The target is a DUF4268 domain-containing protein from Crocinitomicaceae.

Target sequence: MLSKEEKKNLRIEFWNKLEKQLENITNPHGSKVKWMNYNTSVKHLYFRMEADEEGARLCIDLQFPDDGIRSLYWEQFLEFNNILTEKFKDLIWIESFEHTNGKTVSRISVSKDGCHLWNRDDWDKMHLFLKINFKKLDEFWTEFGEVFVNLK

Starting binder sequence: MSPWTDEELEQMIQSLFAEQSRVIQEGYAGGSLESAREELRAINRRIAELAIELAEQKRLHARLAAQ

Predicted starting complex, target first:
Amino acid sequence: MLSKEEKKNLRIEFWNKLEKQLENITNPHGSKVKWMNYNTSVKHLYFRMEADEEGARLCIDLQFPDDGIRSLYWEQFLEFNNILTEKFKDLIWIESFEHTNGKTVSRISVSKDGCHLWNRDDWDKMHLFLKINFKKLDEFWTEFGEVFVNLK
Amino acid sequence: MSPWTDEELEQMIQSLFAEQSRVIQEGYAGGSLESAREELRAINRRIAELAIELAEQKRLHARLAAQ
């Protein structure tokens, strides 16, 4: 059984190693990308990476305070469903769930199961999964992000 | 192939962004976005169709310009 301190240190090491793998990868226009703190240019719209005992996930999180606006963004993503399914296998669409801060969130995600954060032997495939899919998401955003930026 | 130039597609999309904003504002003035939902879905769909067409056309133009 890993201690809380051991789990904290493994989590830090996991993300630090991924950050180094990503640091020189640029977007399709050759510009730098802050992969660990991605700038979508849309407040309340975030691209997030998660890793835990269930696996690894790349997420699009819609956290708009106004439910009407959050739904408009959600429906705009739905209009790109064919493009998204060409890039990502087995997207999961969760129209609403409650964040720990009490806010309603909409999430679109792709996941890799059968691996977990506390097993270092799983890290290479988890990092590869996150890197490949985040690059695909960045390609999508480079091509189509203006649609979402202008919706605000 | 689109009969429109990249610039014409961009202008069409910009006009739809303006229409979308107007419909959203009018929906809120009327008390909620629910009354405008079907109109907004139609506008969202048209924006997506044109944006996808423009992206494909830009990709083709970039390929041709590379040589």
């Amino acid at each position: 059984m890993l201690s809380k301190e051991e789990k904290k240190n493994l989590r830090i090491e996991f993300w630090n190693k991924l950050e180094k793998q990503l640091e020189n990868i640029t977007n399709p226009h050759g510009s730098k990308v802050k992969w660990m703190n991605y700038n979508t240019s849309v407040k309340h719209l975030y691209f997030r990476m998660e890793a835990d005992e269930e696996g690894a996930r790349l997420c699009i999180d819609l956290q708009f305070p106004d439910d009407g606006i959050r739904s408009l963004y959600w429906e705009q993503f739905l209009e790109f469903n064919n493009i998204l399914t060409e890039k990502f296998k087995d997207l999961i669409w969760i129209e609403s769930f409650e964040h720990t801060n009490g806010k309603t969130v909409s999430r679109i995600s792709v996941s890799k199961d059968g691996c977990h954060l506390w097993n270092r032997d799983d890290w290479d495939k988890m990092h590869l999964f996150l890197k490949i899919n985040f690059k695909k998401l960045d390609e999508f955003w480079t091509e189509f992000g203006e649609v979402f930026v202008n919706l605000k | 192939m689109s009969p429109w130039t990249d610039e014409e597609l961009e202008q069409m999309i910009q006009s739809l962004f303006a229409e979308q904003s107007r419909v959203i504002q009018e929906g809120y003035a009327g008390g909620s976005l629910e009354s405008a939902r079907e109109e907004l879905r139609a506008i969202n769909r048209r924006i997506a169709e044109l944006a996808i067409e423009l992206a494909e056309q830009k990709r083709l133009h970039a390929r041709l310009a590379a040589q």

All structures here are computer models, and every effect on binding is predicted from their interfaces rather than measured.

## Candidate 1: position 45

Changing the binder's arginine 45 to asparagine lowers predicted affinity. Arg45, on the second helix, lies against the target's Glu79 and forms a salt bridge with it. Asn45 still touches Glu79 and makes a hydrogen bond, but it is shorter and uncharged. The loss suggests that this acidic residue is better served by a positive partner. The starting design remains the current lead.

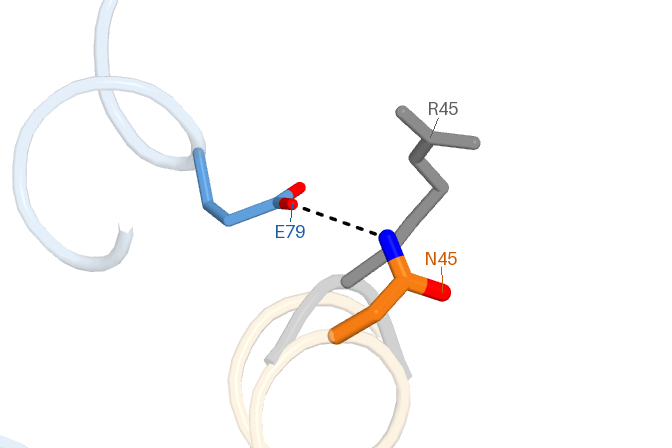
Arginine 45 to asparagine beside Glu79, with the old side chain in gray, the new one in orange and target residues in blue. Dashes in these pictures mark polar contacts in a single prediction; only those that persist from model to model count as bonds in the text.

## Candidate 2: position 28

The edit of tyrosine 28 to arginine, on the binder's first helix, leaves predicted affinity about the same. Tyr28 hydrogen-bonds to Asp66 in a target loop. Arginine could in principle pair with that aspartate, but here it only grazes the target's Ile69 and Lys152. The edit is not kept.

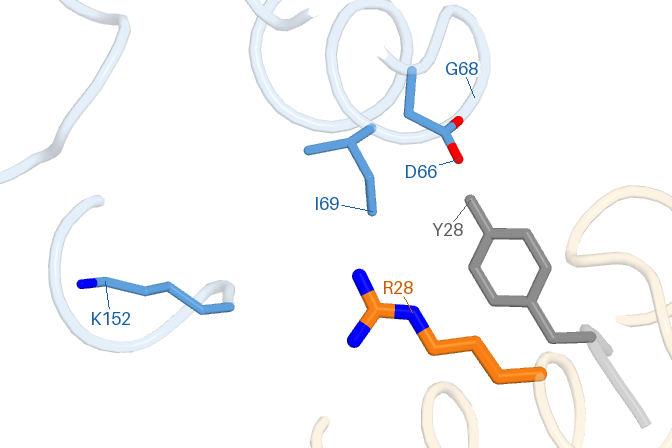
Tyrosine 28 to arginine, with the target's Asp66, Gly68, Ile69 and Lys152.

## Candidate 3: position 28

Changing tyrosine 28 to glutamine is predicted to be harmless. Gln28 gives up the bond to the target's Asp66 and just brushes Ile69. Two different side chains have now dropped that bond without a clear penalty, so it probably contributes little. The current lead retains tyrosine.

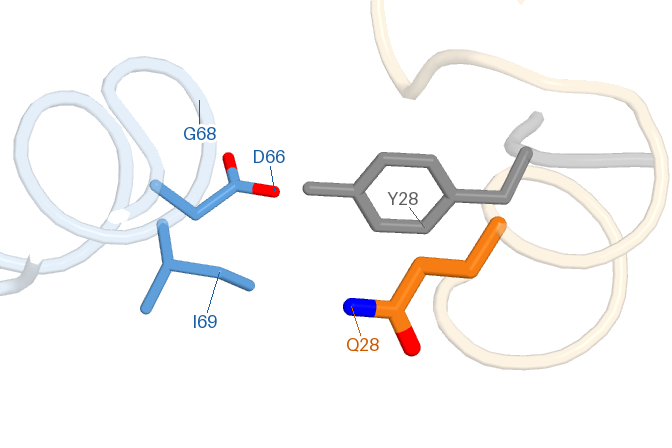
Tyrosine 28 to glutamine, with the target's Asp66, Gly68 and Ile69.

## Candidate 4: position 44

With asparagine 44 changed to tyrosine, predicted affinity falls. Asn44, on the binder's second helix, rests against the target's Gln76 and shares a hydrogen bond with it involving the backbone. Tyr44 keeps that bond, packs against Leu72 and Leu151 instead, and hydrogen-bonds to the Leu151 backbone. The binder's Gln20 also gains a bond to the backbone of the target's Asn150. These added contacts do not explain the decline, and the edit is discarded.

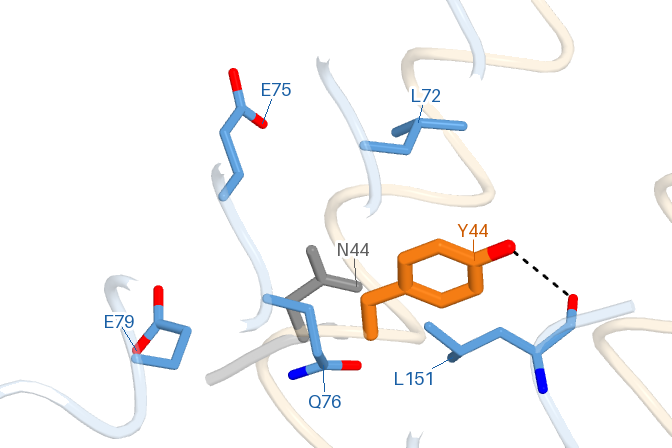
Asparagine 44 to tyrosine, among the target's Leu72, Glu75, Gln76, Glu79 and Leu151.

## Candidate 5: positions 6 and 58

Two edits, aspartate 6 to isoleucine and lysine 58 to arginine, together raise predicted affinity. Position 6 is on the first helix and position 58 on the second, and neither has a steady target contact before or after. Elsewhere, the binder's Asn44 gains a hydrogen bond to the backbone of the target's Leu72, and its Ala51 settles against the target's Phe144. The effect may be indirect, through a small change in how the helices sit, and cannot be assigned to either edit alone. This candidate becomes the current lead.

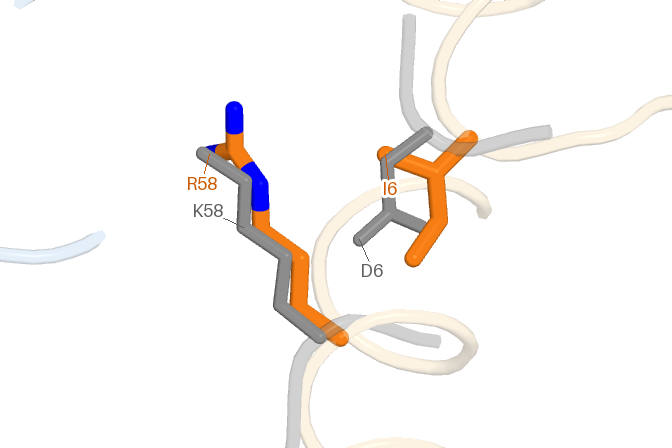
Aspartate 6 to isoleucine and lysine 58 to arginine, with no target residue near enough to draw.

## Candidate 6: positions 37 and 44

Pairing arginine 37 to serine with asparagine 44 to phenylalanine makes little difference to predicted affinity. In the current lead, Arg37 on the second helix hydrogen-bonds to the target's Ser71 and the backbone of Gly68, whereas Ser37 makes no lasting contact. Phe44 loses the bond to the target's Leu72 backbone, keeps the one with Gln76, and spreads across Leu72, Glu75, Gln76 and Leu151.

The binder's Gln20 gains its bond to Asn150, while its Tyr28 and Leu33 let go of the target's Asp66 and Gly68, respectively. Gains and losses may cancel, though the two edits cannot be judged separately. Neither is kept.

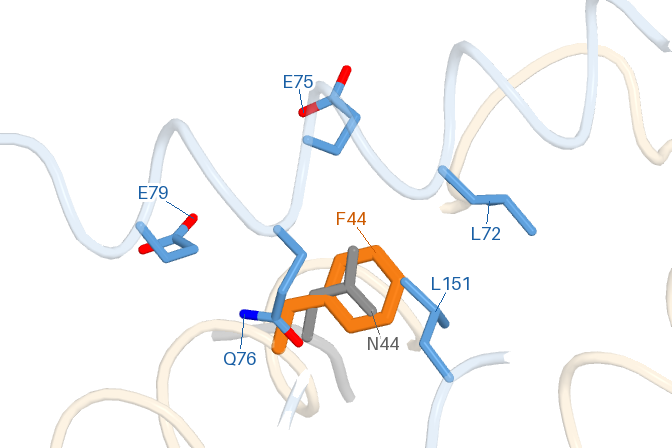
Asparagine 44 to phenylalanine, among the target's Leu72, Glu75, Gln76, Glu79 and Leu151.

## Candidate 7: position 44

Changing asparagine 44 to glutamine is predicted to be helpful. Gln44 preserves the hydrogen bond to the target's Leu72 backbone, along with the bond and packing at Gln76. The new contacts appear on the binder's first helix: Gln20 bonds to the backbone of the target's Asn150, and Ile24 meets the target's Lys152.

Glutamine offers the same amide as asparagine on a longer arm, which may let it hold these partners while the binder seats more comfortably. The Gln20 bond is unlikely to be the whole explanation, since it also appears with both aromatic replacements. Gln44 joins Ile6 and Arg58 in the current lead.

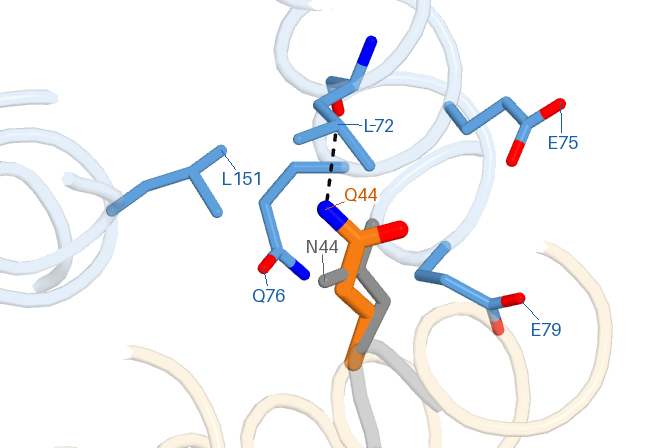
Asparagine 44 to glutamine, among the target's Leu72, Glu75, Gln76, Glu79 and Leu151.

## Candidate 8: position 18

Predicted affinity holds steady when alanine 18 is changed to valine. Neither side chain at this first-helix position engages the target, so the extra hydrophobic bulk apparently has nothing to bind. Alanine stays.

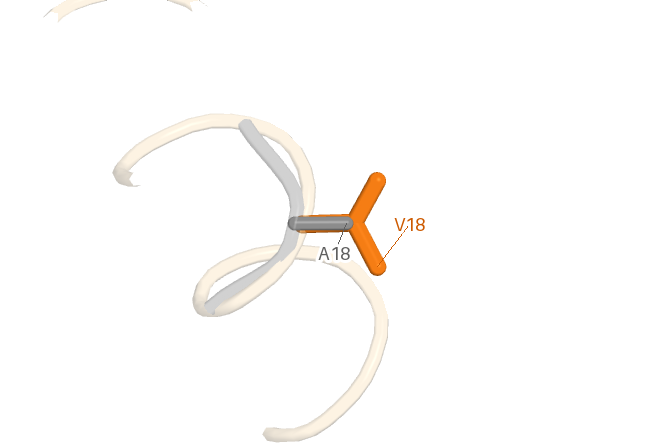
Alanine 18 to valine, with no target residue close enough to show.

## Candidate 9: positions 15 and 36

The combination of serine 15 to aspartate and alanine 36 to glycine is predicted to be neutral. These positions, one on each binder helix, lack steady target contacts in either form. The bond from the binder's Tyr28 to the target's Asp66 disappears, again with no evident cost. The current lead is unchanged.

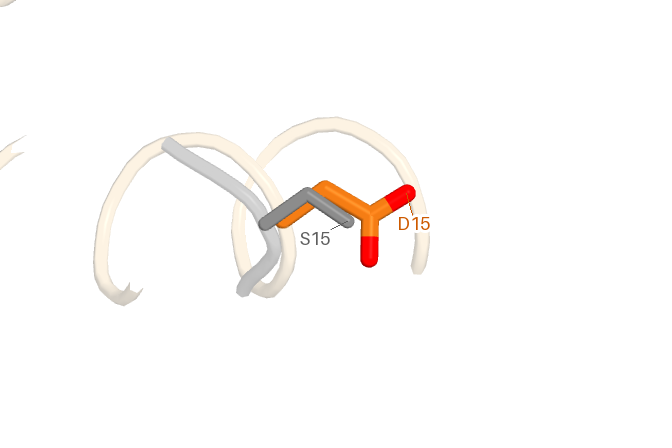
Serine 15 to aspartate, with no target residue within drawing range.

## Candidate 10: position 30

Changing glycine 30 to arginine has no clear effect on predicted affinity. Gly30, late in the first helix, has no stable partner on the target, and arginine finds none despite its length and charge. The edit is set aside.

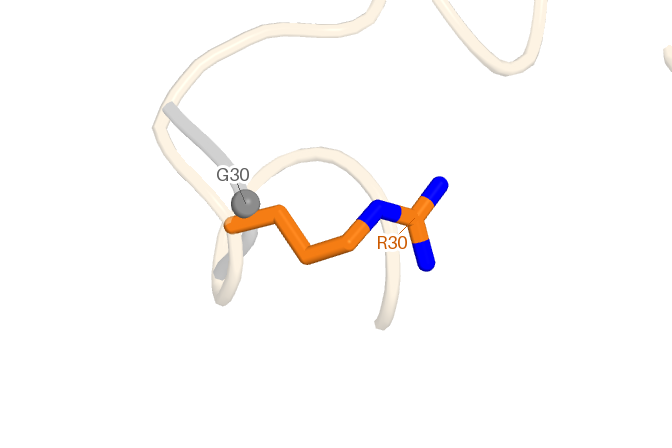
Glycine 30 to arginine, with no target residue near enough to appear.

## Candidate 11: position 52

The edit of isoleucine 52 to threonine is predicted to be harmless. Ile52, on the second helix, covers a hydrophobic patch formed by the target's Phe80, Ile83 and Phe144. The smaller, more polar threonine reaches only Ile83. The contacts alone would suggest a penalty, so full coverage from this position appears dispensable. The current lead keeps isoleucine.

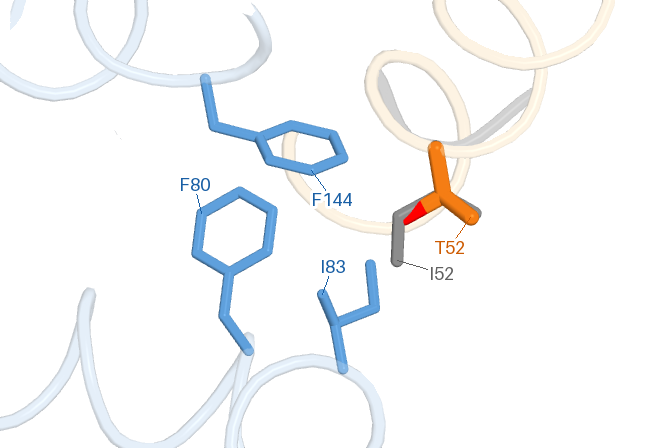
Isoleucine 52 to threonine, facing the target's Phe80, Ile83 and Phe144.

## Candidate 12: positions 45 and 48

When arginine 45 to leucine is combined with alanine 48 to glycine, predicted affinity falls. Leu45 still lies against the target's Glu79 but cannot form a salt bridge. Ala48, a turn along the same helix, fits against the target's Glu79 and Phe80, whereas Gly48 makes only glancing contact with Gln76 and Phe80. The binder also loses the bond from Gln44 to Gln76 and the packing of Ala51 on Phe144.

The lost charge echoes candidate 1, and glycine both removes a methyl group and tends to loosen helices. Either edit could be responsible, and both are dropped.

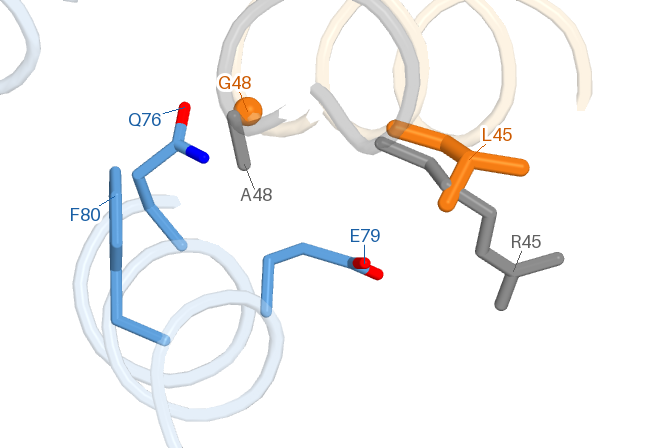
Arginine 45 to leucine and alanine 48 to glycine, beside the target's Gln76, Glu79 and Phe80.

## Candidate 13: positions 1 and 23

Changing methionine 1 to leucine and valine 23 to threonine leaves predicted affinity essentially level. Neither the binder's first residue nor position 23 in its first helix holds the target, before or after. The neighboring Ile24 loses contact with the target's Lys152, which suggests that this contact is minor. Neither edit is carried forward.

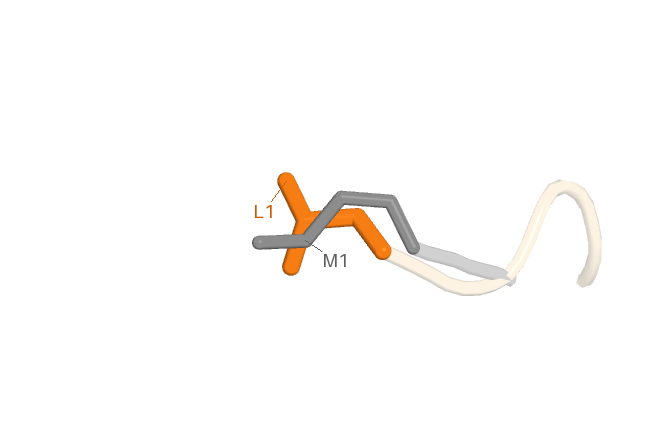
Methionine 1 to leucine, with no target residue close enough to draw.

## Candidate 14: position 38

Glutamate 38 to aspartate is predicted to be a neutral edit. It shortens a side chain on the second helix while preserving its negative charge, and neither version makes steady contact with the target. The current lead stands.

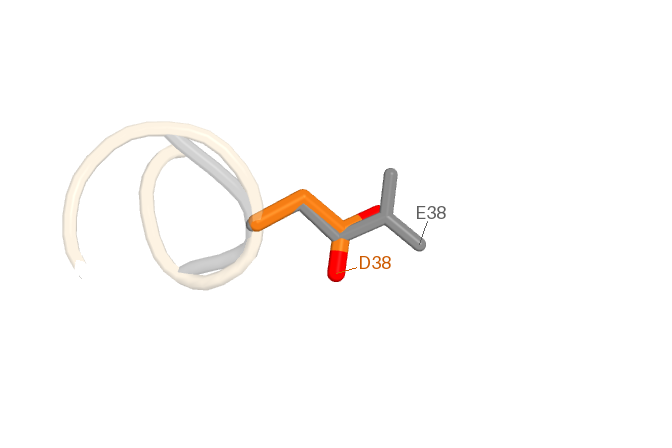
Glutamate 38 to aspartate, with no target residue within drawing range.

## Candidate 15: positions 41 and 59

With arginine 41 to glutamate and arginine 59 to glutamate, predicted affinity falls sharply. In the current lead, Arg41 forms a salt bridge with the target's Glu75, and Arg59, far along the same helix, forms one with Glu143. Neither new glutamate finds a steady partner, and the binder adopts a different pose. Replacing attraction with repulsion at widely separated points probably undermines the original arrangement, although each edit's share is unknown. The candidate is discarded.

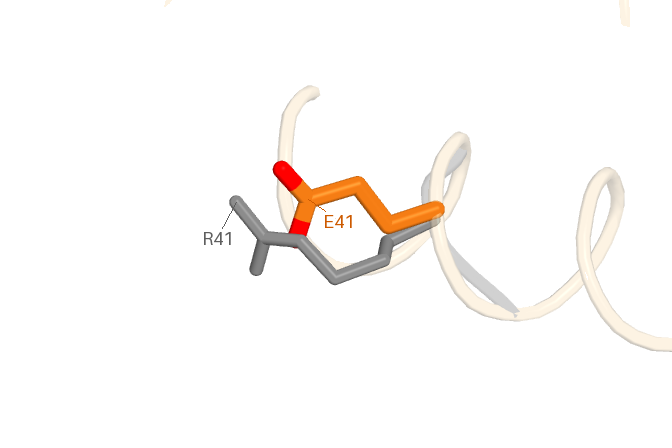
Arginine 41 to glutamate, with the old binder laid onto the new pose and no target residue near enough to draw.

## Candidate 16: position 48

Changing alanine 48 to isoleucine is predicted to be harmful. Ile48 retains contact with the target's Glu79 and Phe80 and adds Gln76, but its neighbors on the binder lose ground. Gln44 gives up both its bond and its packing with Gln76, and Ile52 comes away from Phe80. The branched side chain seems too large for the space and may prop the helix away from the target. Alanine is retained.

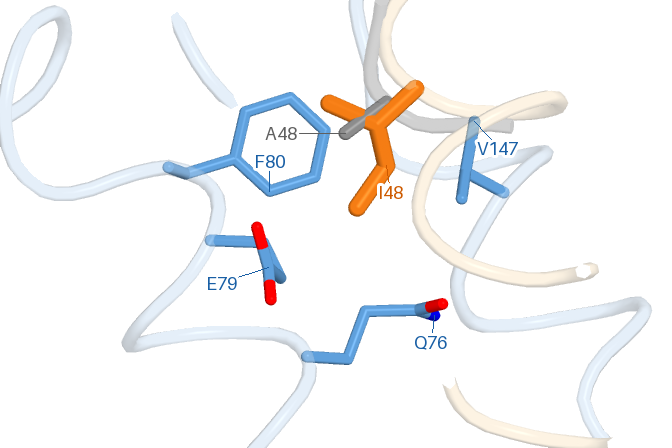
Alanine 48 to isoleucine, among the target's Gln76, Glu79, Phe80 and Val147.

## Candidate 17: positions 28 and 32

Tyrosine 28 to arginine, together with serine 32 to glycine, scarcely moves predicted affinity. In the current lead, Tyr28 bonds to the target's Asp66 and rests on Ile69, while Arg28 only skims them. Position 32, in the loop between the binder's helices, has no steady target contact either way. The binder's Gln44 gains contact with the target's Leu151. The result agrees with the earlier tolerance at position 28, and neither edit is kept.

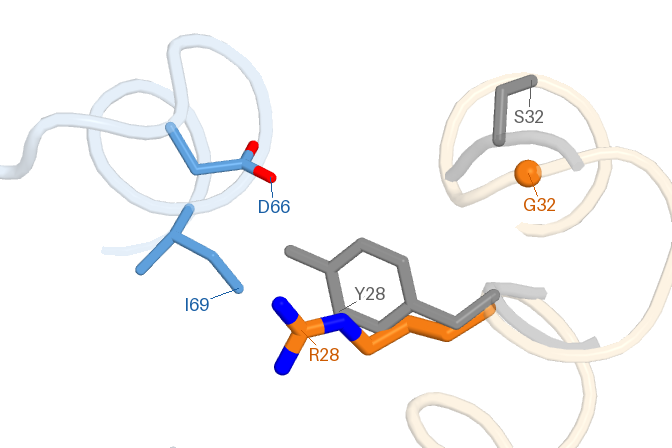
Tyrosine 28 to arginine and serine 32 to glycine, with the target's Asp66 and Ile69.

## Candidate 18: positions 28 and 40

Predicted affinity falls with tyrosine 28 to phenylalanine and leucine 40 to glutamine. Phe28 lacks the hydroxyl that bonds to the target's Asp66 and also leaves Ile69. Gln40, on the second helix, still touches the target's Leu72 but places a polar amide against it. The binder's Ile24 and Leu33 both lose Leu72, and Leu33 also loses Gly68, although Gln44 picks up the target's Leu151.

Since position 28 tolerates other replacements, disruption of the hydrophobic cluster around Leu72 by Gln40 is the likelier cause, but no candidate tests that edit alone. The current lead is retained.

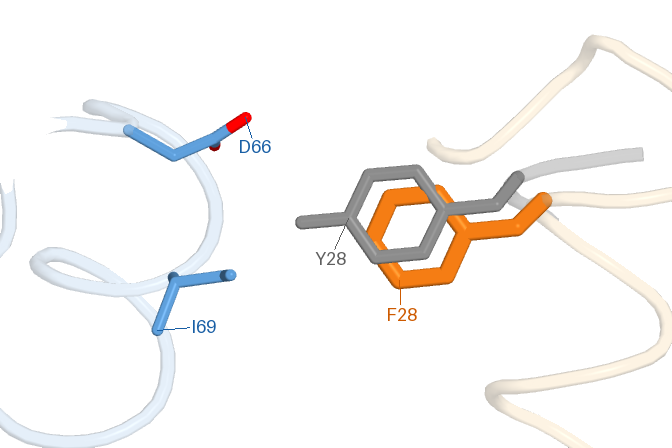
Tyrosine 28 to phenylalanine, with the target's Asp66 and Ile69.

## The final design

The best design is candidate 7, which carries aspartate 6 to isoleucine, asparagine 44 to glutamine and lysine 58 to arginine. Its predicted affinity is far above that of the starting binder, and its interface is modelled with confidence.

Final binder sequence: MSPWTIEELEQMIQSLFAEQSRVIQEGYAGGSLESAREELRAIQRRIAELAIELAEQRRLHARLAAQ

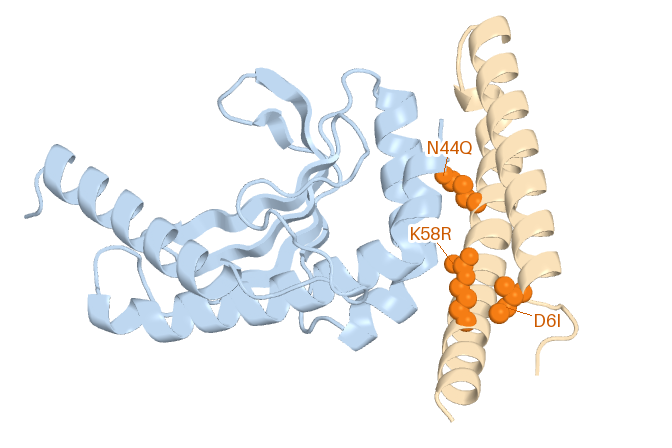
The final complex, with the target in pale blue, the binder in pale orange and the side chains that differ from the start as orange spheres.

The predictions favor a second helix that meets the target's acidic residues with positive charge: Arg41 opposite Glu75, Arg45 opposite Glu79 and Arg59 opposite Glu143. Along that helix, glutamine is the best side chain tried at position 44, where it engages the target's Leu72 backbone and Gln76. Position 48 appears to need a small residue, with alanine fitting against Glu79 and Phe80.

Hydrophobic packing accompanies these polar contacts. The binder's Ile24, Leu33 and Leu40 surround the target's Leu72, and seem best kept nonpolar. Ala51, Ile52 and Ala55 meet the target's Phe144, though position 52 tolerates threonine. Phe17 and Ile47 cover the target's Val147, and Gln20 bonds to its Asn150 backbone, but these binder positions remain untested. Position 28 is permissive, and edits away from the interface are mostly neutral, apart from the helpful pair Ile6 and Arg58.

Above all, the predictions argue against making positions 41 and 59 acidic together. They also disfavor removing the charge at 45, placing tyrosine at 44, crowding 48 with isoleucine and, less certainly, introducing glycine at 48 or a polar side chain at 40.